Substitutions in a minibinder designed against bacterial ApaG

The starting design is an 83-residue helical minibinder that rests against the bacterial protein ApaG mainly through its third helix and the C-terminal loop that follows. All structures and outcomes here are computed predictions, not laboratory measurements.

Target sequence: MTQLDEIRSDVTTENIRVHSESFYISERSTPMRGLFFFGYRITVTNEGDQAARLLRRHWMISDILGHQEEVKGEGVVGEQPRILPGESYEYTSFCPLPTYRGTMVGTYTMAHDDGTEFEVAIGPFLLFVQQVLN

Starting design: SPLEIVRKFFKKLFKEAEEKGIKDKEKIKELLKKRGEEFLKEVEENVEDPDDKEAIRNLFEAYGENFIKYASNGNYDDASNFR

Computed backbone of the complex, before any changes:
């Protein structure tokens, strides 16, 4: 058993909780051609007392062939949500891999209304094809 | 690989949308339709393996959904990766 046996992660940084959960999308995958299509759901919860806007994302993505890819971008799914105290923002996105297994880990850059920027951890989570007979 | 083919196409599509300053949602959809039809025709003509064609189509649909979301908000950065 490893610390990356889970398809979920839940990490809080500076009162911003990031919950992540991955899932395999078999109907969009073509395994015989090395296309394993994963989705992941992120829930960002502001447990602090100040609004926080999600400005940028930074991912490190790995597969079992040793490929590693870095992704940096503004916002998430085309948005830069401003998350109020006690509020959650949830989104889903996709991560195609050439292998049946990989990992994602990263950070968000958040900002309070006064312009103070801070980084929030996205804990590592597994992308994994679950073997199912039906 | 199907993934590289589709990523390359959308990287070019994002660059075109950015250069032309297109972020109106209907114009973004029109751009995707026009360039996507050209791209898929090339795939039908040049890709022999039906499983590769299927992988390309599946990826094209998912990347197209994200293209519309990102580009219609003026977010042209790295969206070719969609992660």
């Amino acid at each position: 058993m490893t610390q990356l046996d889970e398809i979920r992660s839940d990490v809080t940084t500076e009162n911003i909780r990031v919950h992540s959960e991955s899932f395999y999308i078999s109907e969009r995958s073509t395994p015989m051609r090395g296309l394993f299509f994963f989705g992941y759901r992120i829930t960002v919860t502001n447990e602090g007392d100040q609004a926080a806007r999600l400005l940028r994302r930074h991912w490190m993505i790995s597969d079992i062939l040793g490929h590693q890819e870095e992704v940096k971008g503004e916002g998430v799914v085309g948005e830069q949500p401003r998350i109020l105290p006690g509020e959650s923002y949830e989104y889903t996105s996709f991560c195609p891999l050439p292998t049946y297994r990989g990992t994602m880990v990263g950070t968000y850059t958040m900002a309070h209304d006064d312009g103070t920027e801070f980084e929030v951890a996205i804990g590592p989570f597994l992308l994994f094809v679950q073997q199912v007979l039906n | 690989s199907p993934l590289e083919i589709v990523r390359k196409f959308f990287k070019k599509l994002f660059k075109e949308a950015e250069e032309k300053g297109i972020k109106d949602k209907e114009k973004i959809k029109e751009l995707l339709k026009k360039r996507g039809e050209e791209f898929l025709k090339e795939v039908e003509e040049n890709v022999e393996d039906p499983d590769d064609k299927e992988a390309i189509r599946n990826l094209f649909e998912a990347y197209g959904e994200n293209f519309i979301k990102y580009a219609s908000n003026g977010n042209y950065d790295d969206a070719s990766n969609f992660r």

Around the start of helix 3, binder Asp49 and Asp52 form salt bridges with target Arg33. Further along, binder Leu59 and Ala62 lie against target Phe37, binder Glu65 pairs with target Arg28, and binder Tyr70 covers target Val77 and Gly78. The binder's last residue, Arg83, reaches target Ile61, Val71 and Cys95. From helix 1, binder Leu3 touches target Pro96 and binder Arg7 pairs with target Glu69. Each round makes substitutions in the binder, starting from the best design so far.

Round 1 makes N66F, which scores level with the starting design. In helix 3, Asn66 only grazes target Ser93 and Phe94, whereas the phenylalanine ring sits against both. The added contact brings no clear gain, and Asn66 stays.

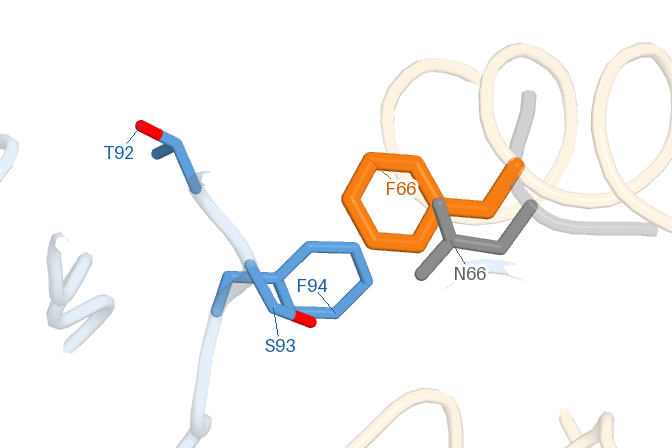
N66F beside target Thr92, Ser93 and Phe94, with the old side chain in gray, the new one in orange and target residues in blue. These views use one predicted model apiece and draw its polar contacts as dashes; the description keeps to bonds found in a majority of the models.

Round 2 makes D52Q, which is predicted to be harmless but is not kept. The neutral amide gives up the salt bridge to target Arg33. Binder Asp49 also pairs with that arginine, which may cushion the loss.

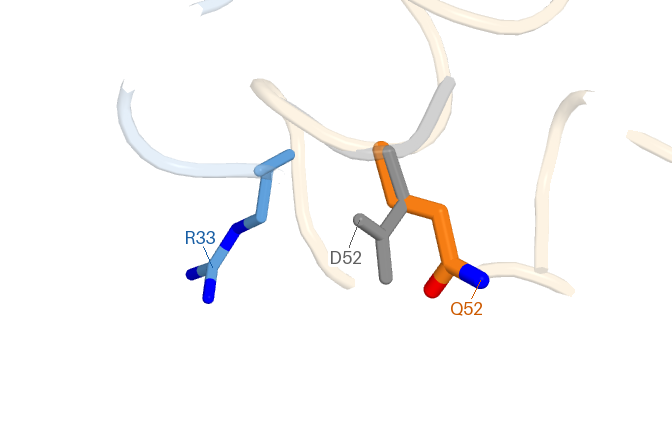
D52Q next to target Arg33.

Round 3 combines L3F, L59E, A62K and D77G, and the set is disfavored by the calculation. The variant cannot be placed reliably on the target. Binder Leu59 and Ala62 normally cover a nonpolar patch around target Phe37, so burying charges there is a plausible cause. The changes at Leu3, on target Pro96, and at Asp77, near target Glu74, may also contribute.

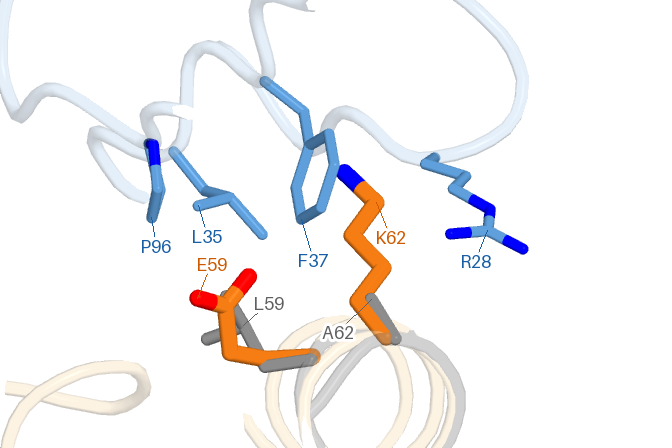
A62K and L59E, with the variant laid onto the earlier pose, near target Arg28, Leu35, Phe37 and Pro96.

Round 4 tries Y70Q, which scores below the starting design. Binder Tyr70 lies over target Val77 and Gly78 and hydrogen-bonds to the Val77 backbone; with glutamine, the binder's position becomes uncertain. A flexible amide probably cannot replace a broad ring on this target loop.

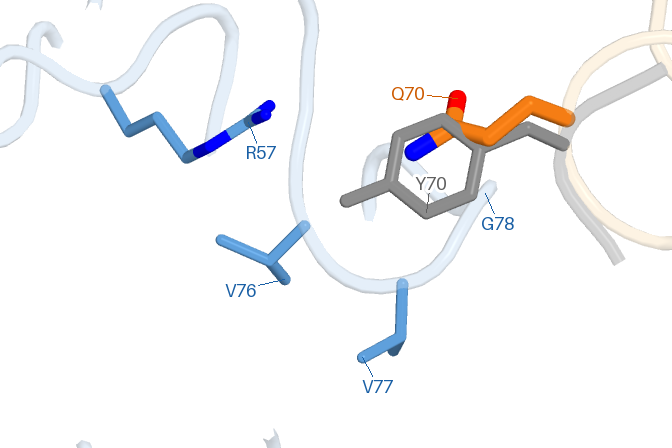
Y70Q near target Arg57, Val76, Val77 and Gly78.

Round 5 makes R83F, and the modelled interaction is about unchanged. Phenylalanine gives up arginine's contacts with target Arg57, Ile61, Val71 and Cys95 and only brushes its salt-bridge partner, Glu69. Binder Phe82 also loses its backbone hydrogen bond to target Ser93. New contacts from binder Asn66, Lys69 and Tyr70 may compensate, and the starting design stands.

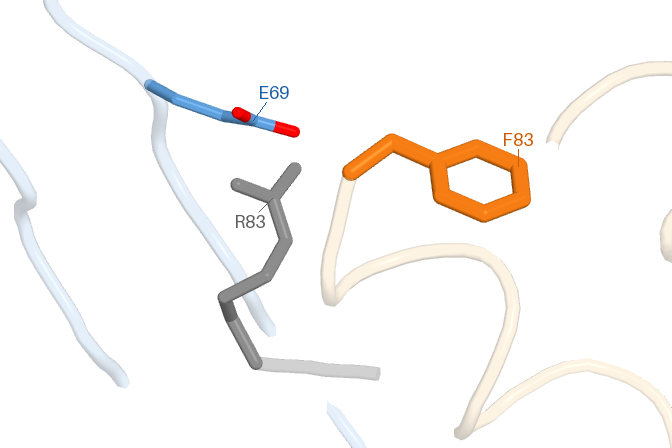
R83F near target Glu69, with the old binder laid onto the new pose.

Round 6 makes R83I, which is favored by the calculation. Isoleucine loses the salt bridge to target Glu69 but retains the backbone hydrogen bond to target Arg57 and the contacts with Ile61, Val71 and Cys95. A compact aliphatic side chain likely suits this nonpolar site better than a charged one. Binder Asn66, Lys69 and Tyr70 gain contacts with target Phe94, Val77 and Arg57, respectively, as they do in round 5. R83I is carried forward.

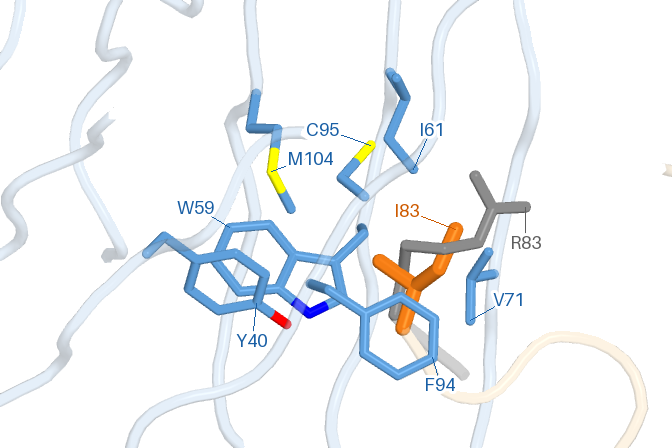
R83I among target Tyr40, Trp59, Ile61, Val71 and Cys95.

Round 7 tries Y70N, and the modelled interaction gets weaker. Asparagine hydrogen-bonds to the backbone of target Gly78, but lacks tyrosine's coverage of the loop and its hydrogen bonds to target Arg57 and Val77. Binder Tyr63 and Asn66 also lose contact with target Phe94, suggesting that the ring helps seat helix 3.

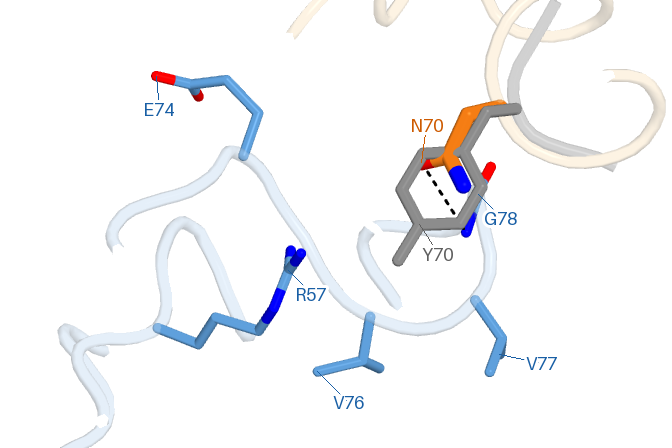
Y70N beside target Arg57, Glu74, Val77 and Gly78.

Round 8 makes I83H, which scores below the best design so far. Histidine keeps isoleucine's contacts and adds a hydrogen bond to target Glu69, while binder Asp78 stops resting against target Gly73. These contacts do not readily explain the result, though burying a polar ring at a nonpolar site may carry a cost.

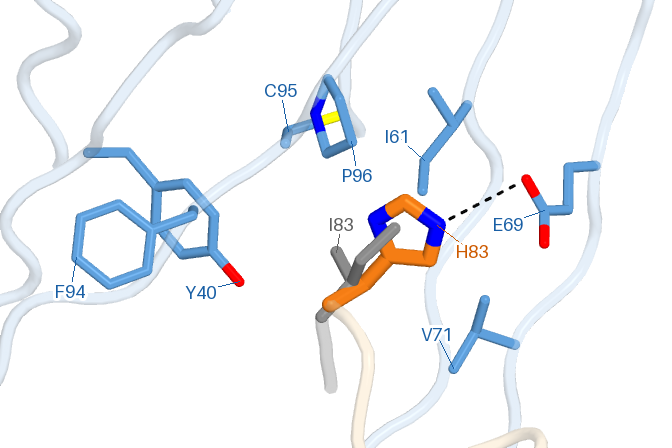
I83H among target Ile61, Glu69, Val71 and Cys95.

Round 9 tries R7Y, which is predicted to be very harmful. Binder Arg7 links helix 1 to target Glu69 through a salt bridge that tyrosine cannot form, and the variant has no dependable placement. That pairing may matter especially now that binder position 83 no longer offers the glutamate a positive charge.

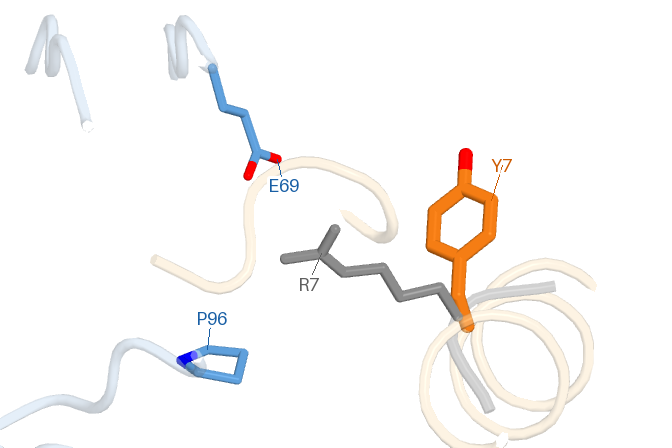
R7Y near target Glu69 and Pro96.

Round 10 makes E65K, and the calculation disfavors it. The salt bridge from helix 3 to target Arg28 gives way to neighboring positive charges, which presumably repel. Binder Lys69, Tyr70 and Asn73 also lose contacts further along the helix.

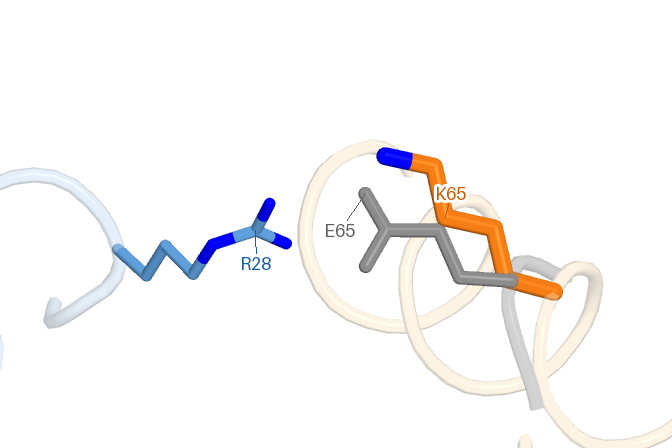
E65K next to target Arg28.

Round 11 combines D49S, A55Y, E65S and D78E, and scores far below the best design so far. No trustworthy arrangement of the complex emerges. The serines remove acidic partners of target Arg33 and Arg28, tyrosine adds bulk where alanine meets target Thr30, and glutamate lengthens a loop side chain that hydrogen-bonds to the backbone of target Gly73. Any of these could contribute.

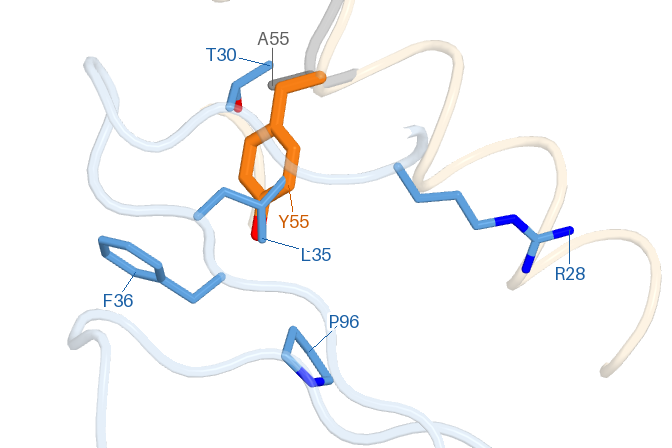
A55Y, with the variant laid onto the earlier pose, near target Arg28, Thr30 and Leu35.

Round 12 combines N58F, N66H, A79P and I83P, and the modelled interaction gets much weaker. The new contacts are unknown because the binder's placement is unreliable. The replaced asparagines touch target Arg28 and Phe94, while binder Ala79 has no regular partner. Prolines could distort the terminal loop and its backbone hydrogen bonds, but no substitution is isolated here.

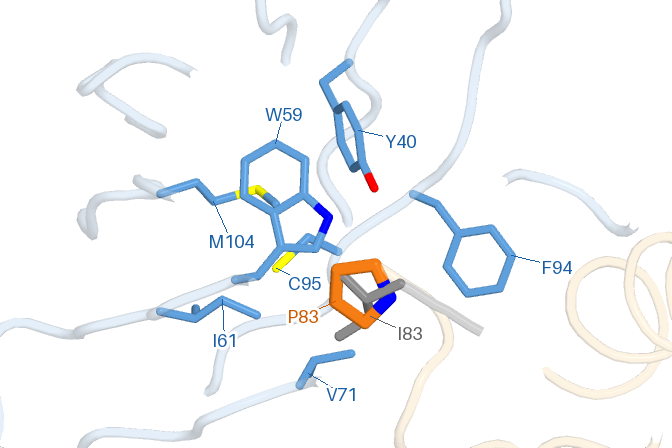
I83P among target Tyr40, Trp59, Ile61, Val71 and Cys95.

Round 13 makes Y63F, which is predicted to be harmless. Either ring in helix 3 lies against target Phe94, so the hydroxyl appears dispensable. With no clear gain, Tyr63 stays.

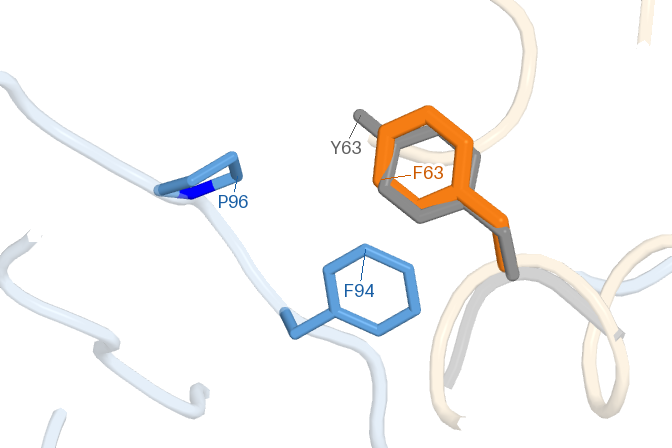
Y63F beside target Phe94 and Pro96.

Round 14 tries Y70R, which is predicted to be harmful. Where tyrosine hydrogen-bonds to target Arg57, arginine brings a like charge, and the contacts with target Val77 and Gly78 disappear. Repulsion may add to the cost, but the glutamine and asparagine results suggest that losing tyrosine is damaging in itself.

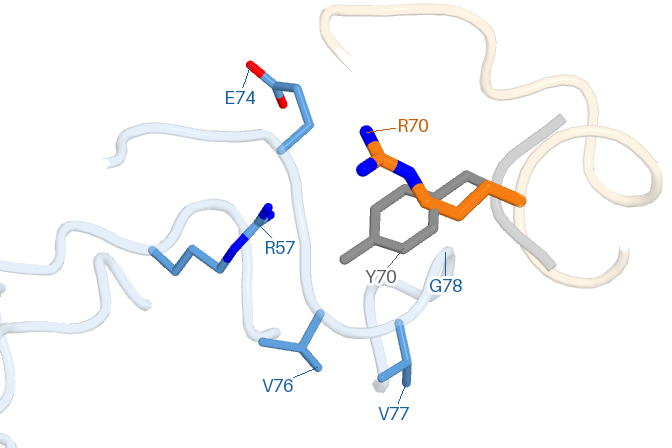
Y70R near target Arg57, Glu74, Val77 and Gly78.

Round 15 makes E54K, which scores about the same as the best design so far and is not kept. Both side chains reach from helix 3 to touch target Thr30. That partner is uncharged, which may be why charge reversal is tolerated here but not at binder position 65.

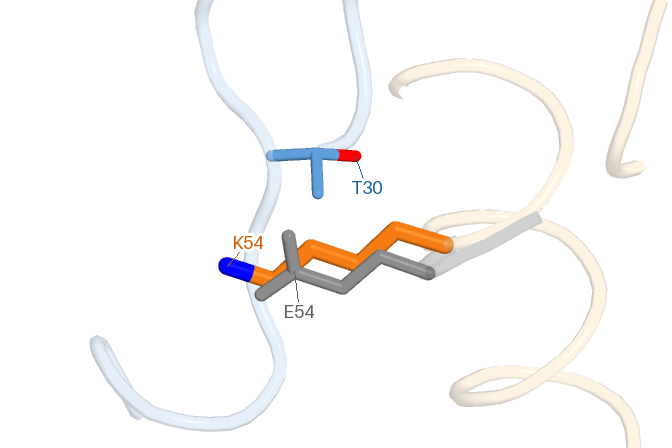
E54K next to target Thr30.

Round 16 combines F14L, I28A, D51Y and N66F, and the modelled interaction gets much stronger. Early in helix 3, binder Tyr51 contacts target Met32 as well as Arg33, where aspartate reaches only the arginine. Binder Phe66 spans target Val77, Ser93 and Phe94, where asparagine touches only Phe94. Binder Ser80 also gains a hydrogen bond to target Arg57. Positions 14 and 28, in binder helices 1 and 2, have no lasting target contact before or after. Broader aromatic coverage is a plausible explanation, but N66F alone is neutral in the starting design, so the gain belongs to the set. All four substitutions are carried forward.

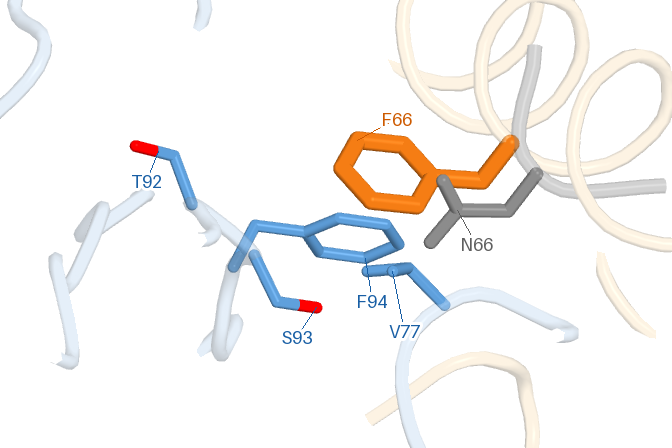
N66F among target Val77, Thr92, Ser93 and Phe94.

Round 17 makes Y51K, which is disfavored by the calculation. Lysine still touches target Arg33 but loses Met32, and it puts a positive charge near the arginine. This supports a role for tyrosine, although it does not show how much D51Y adds over the original aspartate.

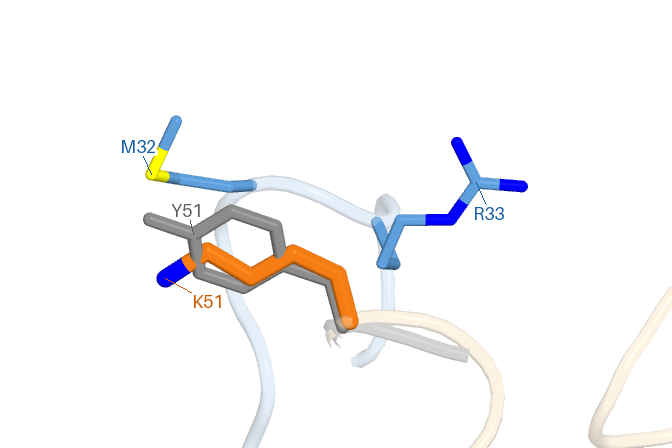
Y51K beside target Met32 and Arg33.

The best design overall is that of round 16, carrying F14L, I28A, D51Y, N66F and R83I. It scores far above the starting design, and its interface is predicted with confidence.

Final design: SPLEIVRKFFKKLLKEAEEKGIKDKEKAKELLKKRGEEFLKEVEENVEDPYDKEAIRNLFEAYGEFFIKYASNGNYDDASNFI

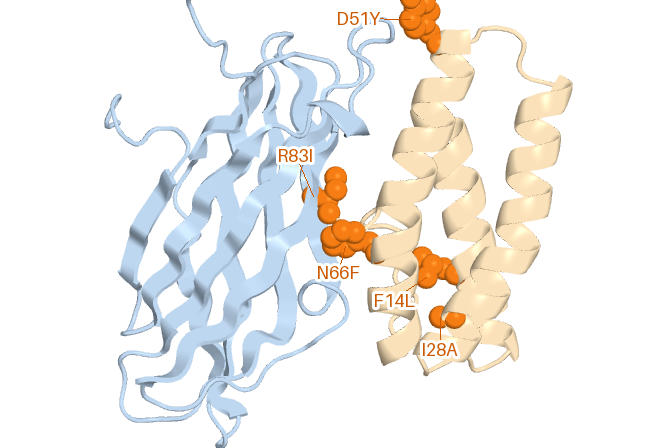
The final complex, with the target in pale blue, the binder in pale orange and side chains that differ from the start as orange spheres.

Against ApaG, the predictions favor a helix with a nonpolar face flanked by acidic residues. Binder Leu59 and Ala62 cover the patch around target Phe37, a tyrosine or phenylalanine at binder position 63 meets target Phe94, and binder Tyr70 covers target Val77 and Gly78 while hydrogen-bonding to Arg57. Binder Tyr51 and Phe66 extend this face and are favored as part of a set with Leu14 and Ala28. Binder Glu65 complements target Arg28, and binder Asp49 and Asp52 complement target Arg33, though Asp52 can be spared. At the binder's end, aliphatic Ile83 is the preferred partner for target Ile61 and Val71.

The predictions disfavor positive charges at binder positions 51, 65 and 70, all near target arginines, as well as amides in place of Tyr70 and histidine in place of Ile83. They also favor keeping binder Arg7 over tyrosine, even though its salt bridge is not among the final design's steady contacts. Charges at binder positions 59 and 62, bulk at 55 and prolines in the terminal loop are suspect, but have been disfavored only in combination with other substitutions.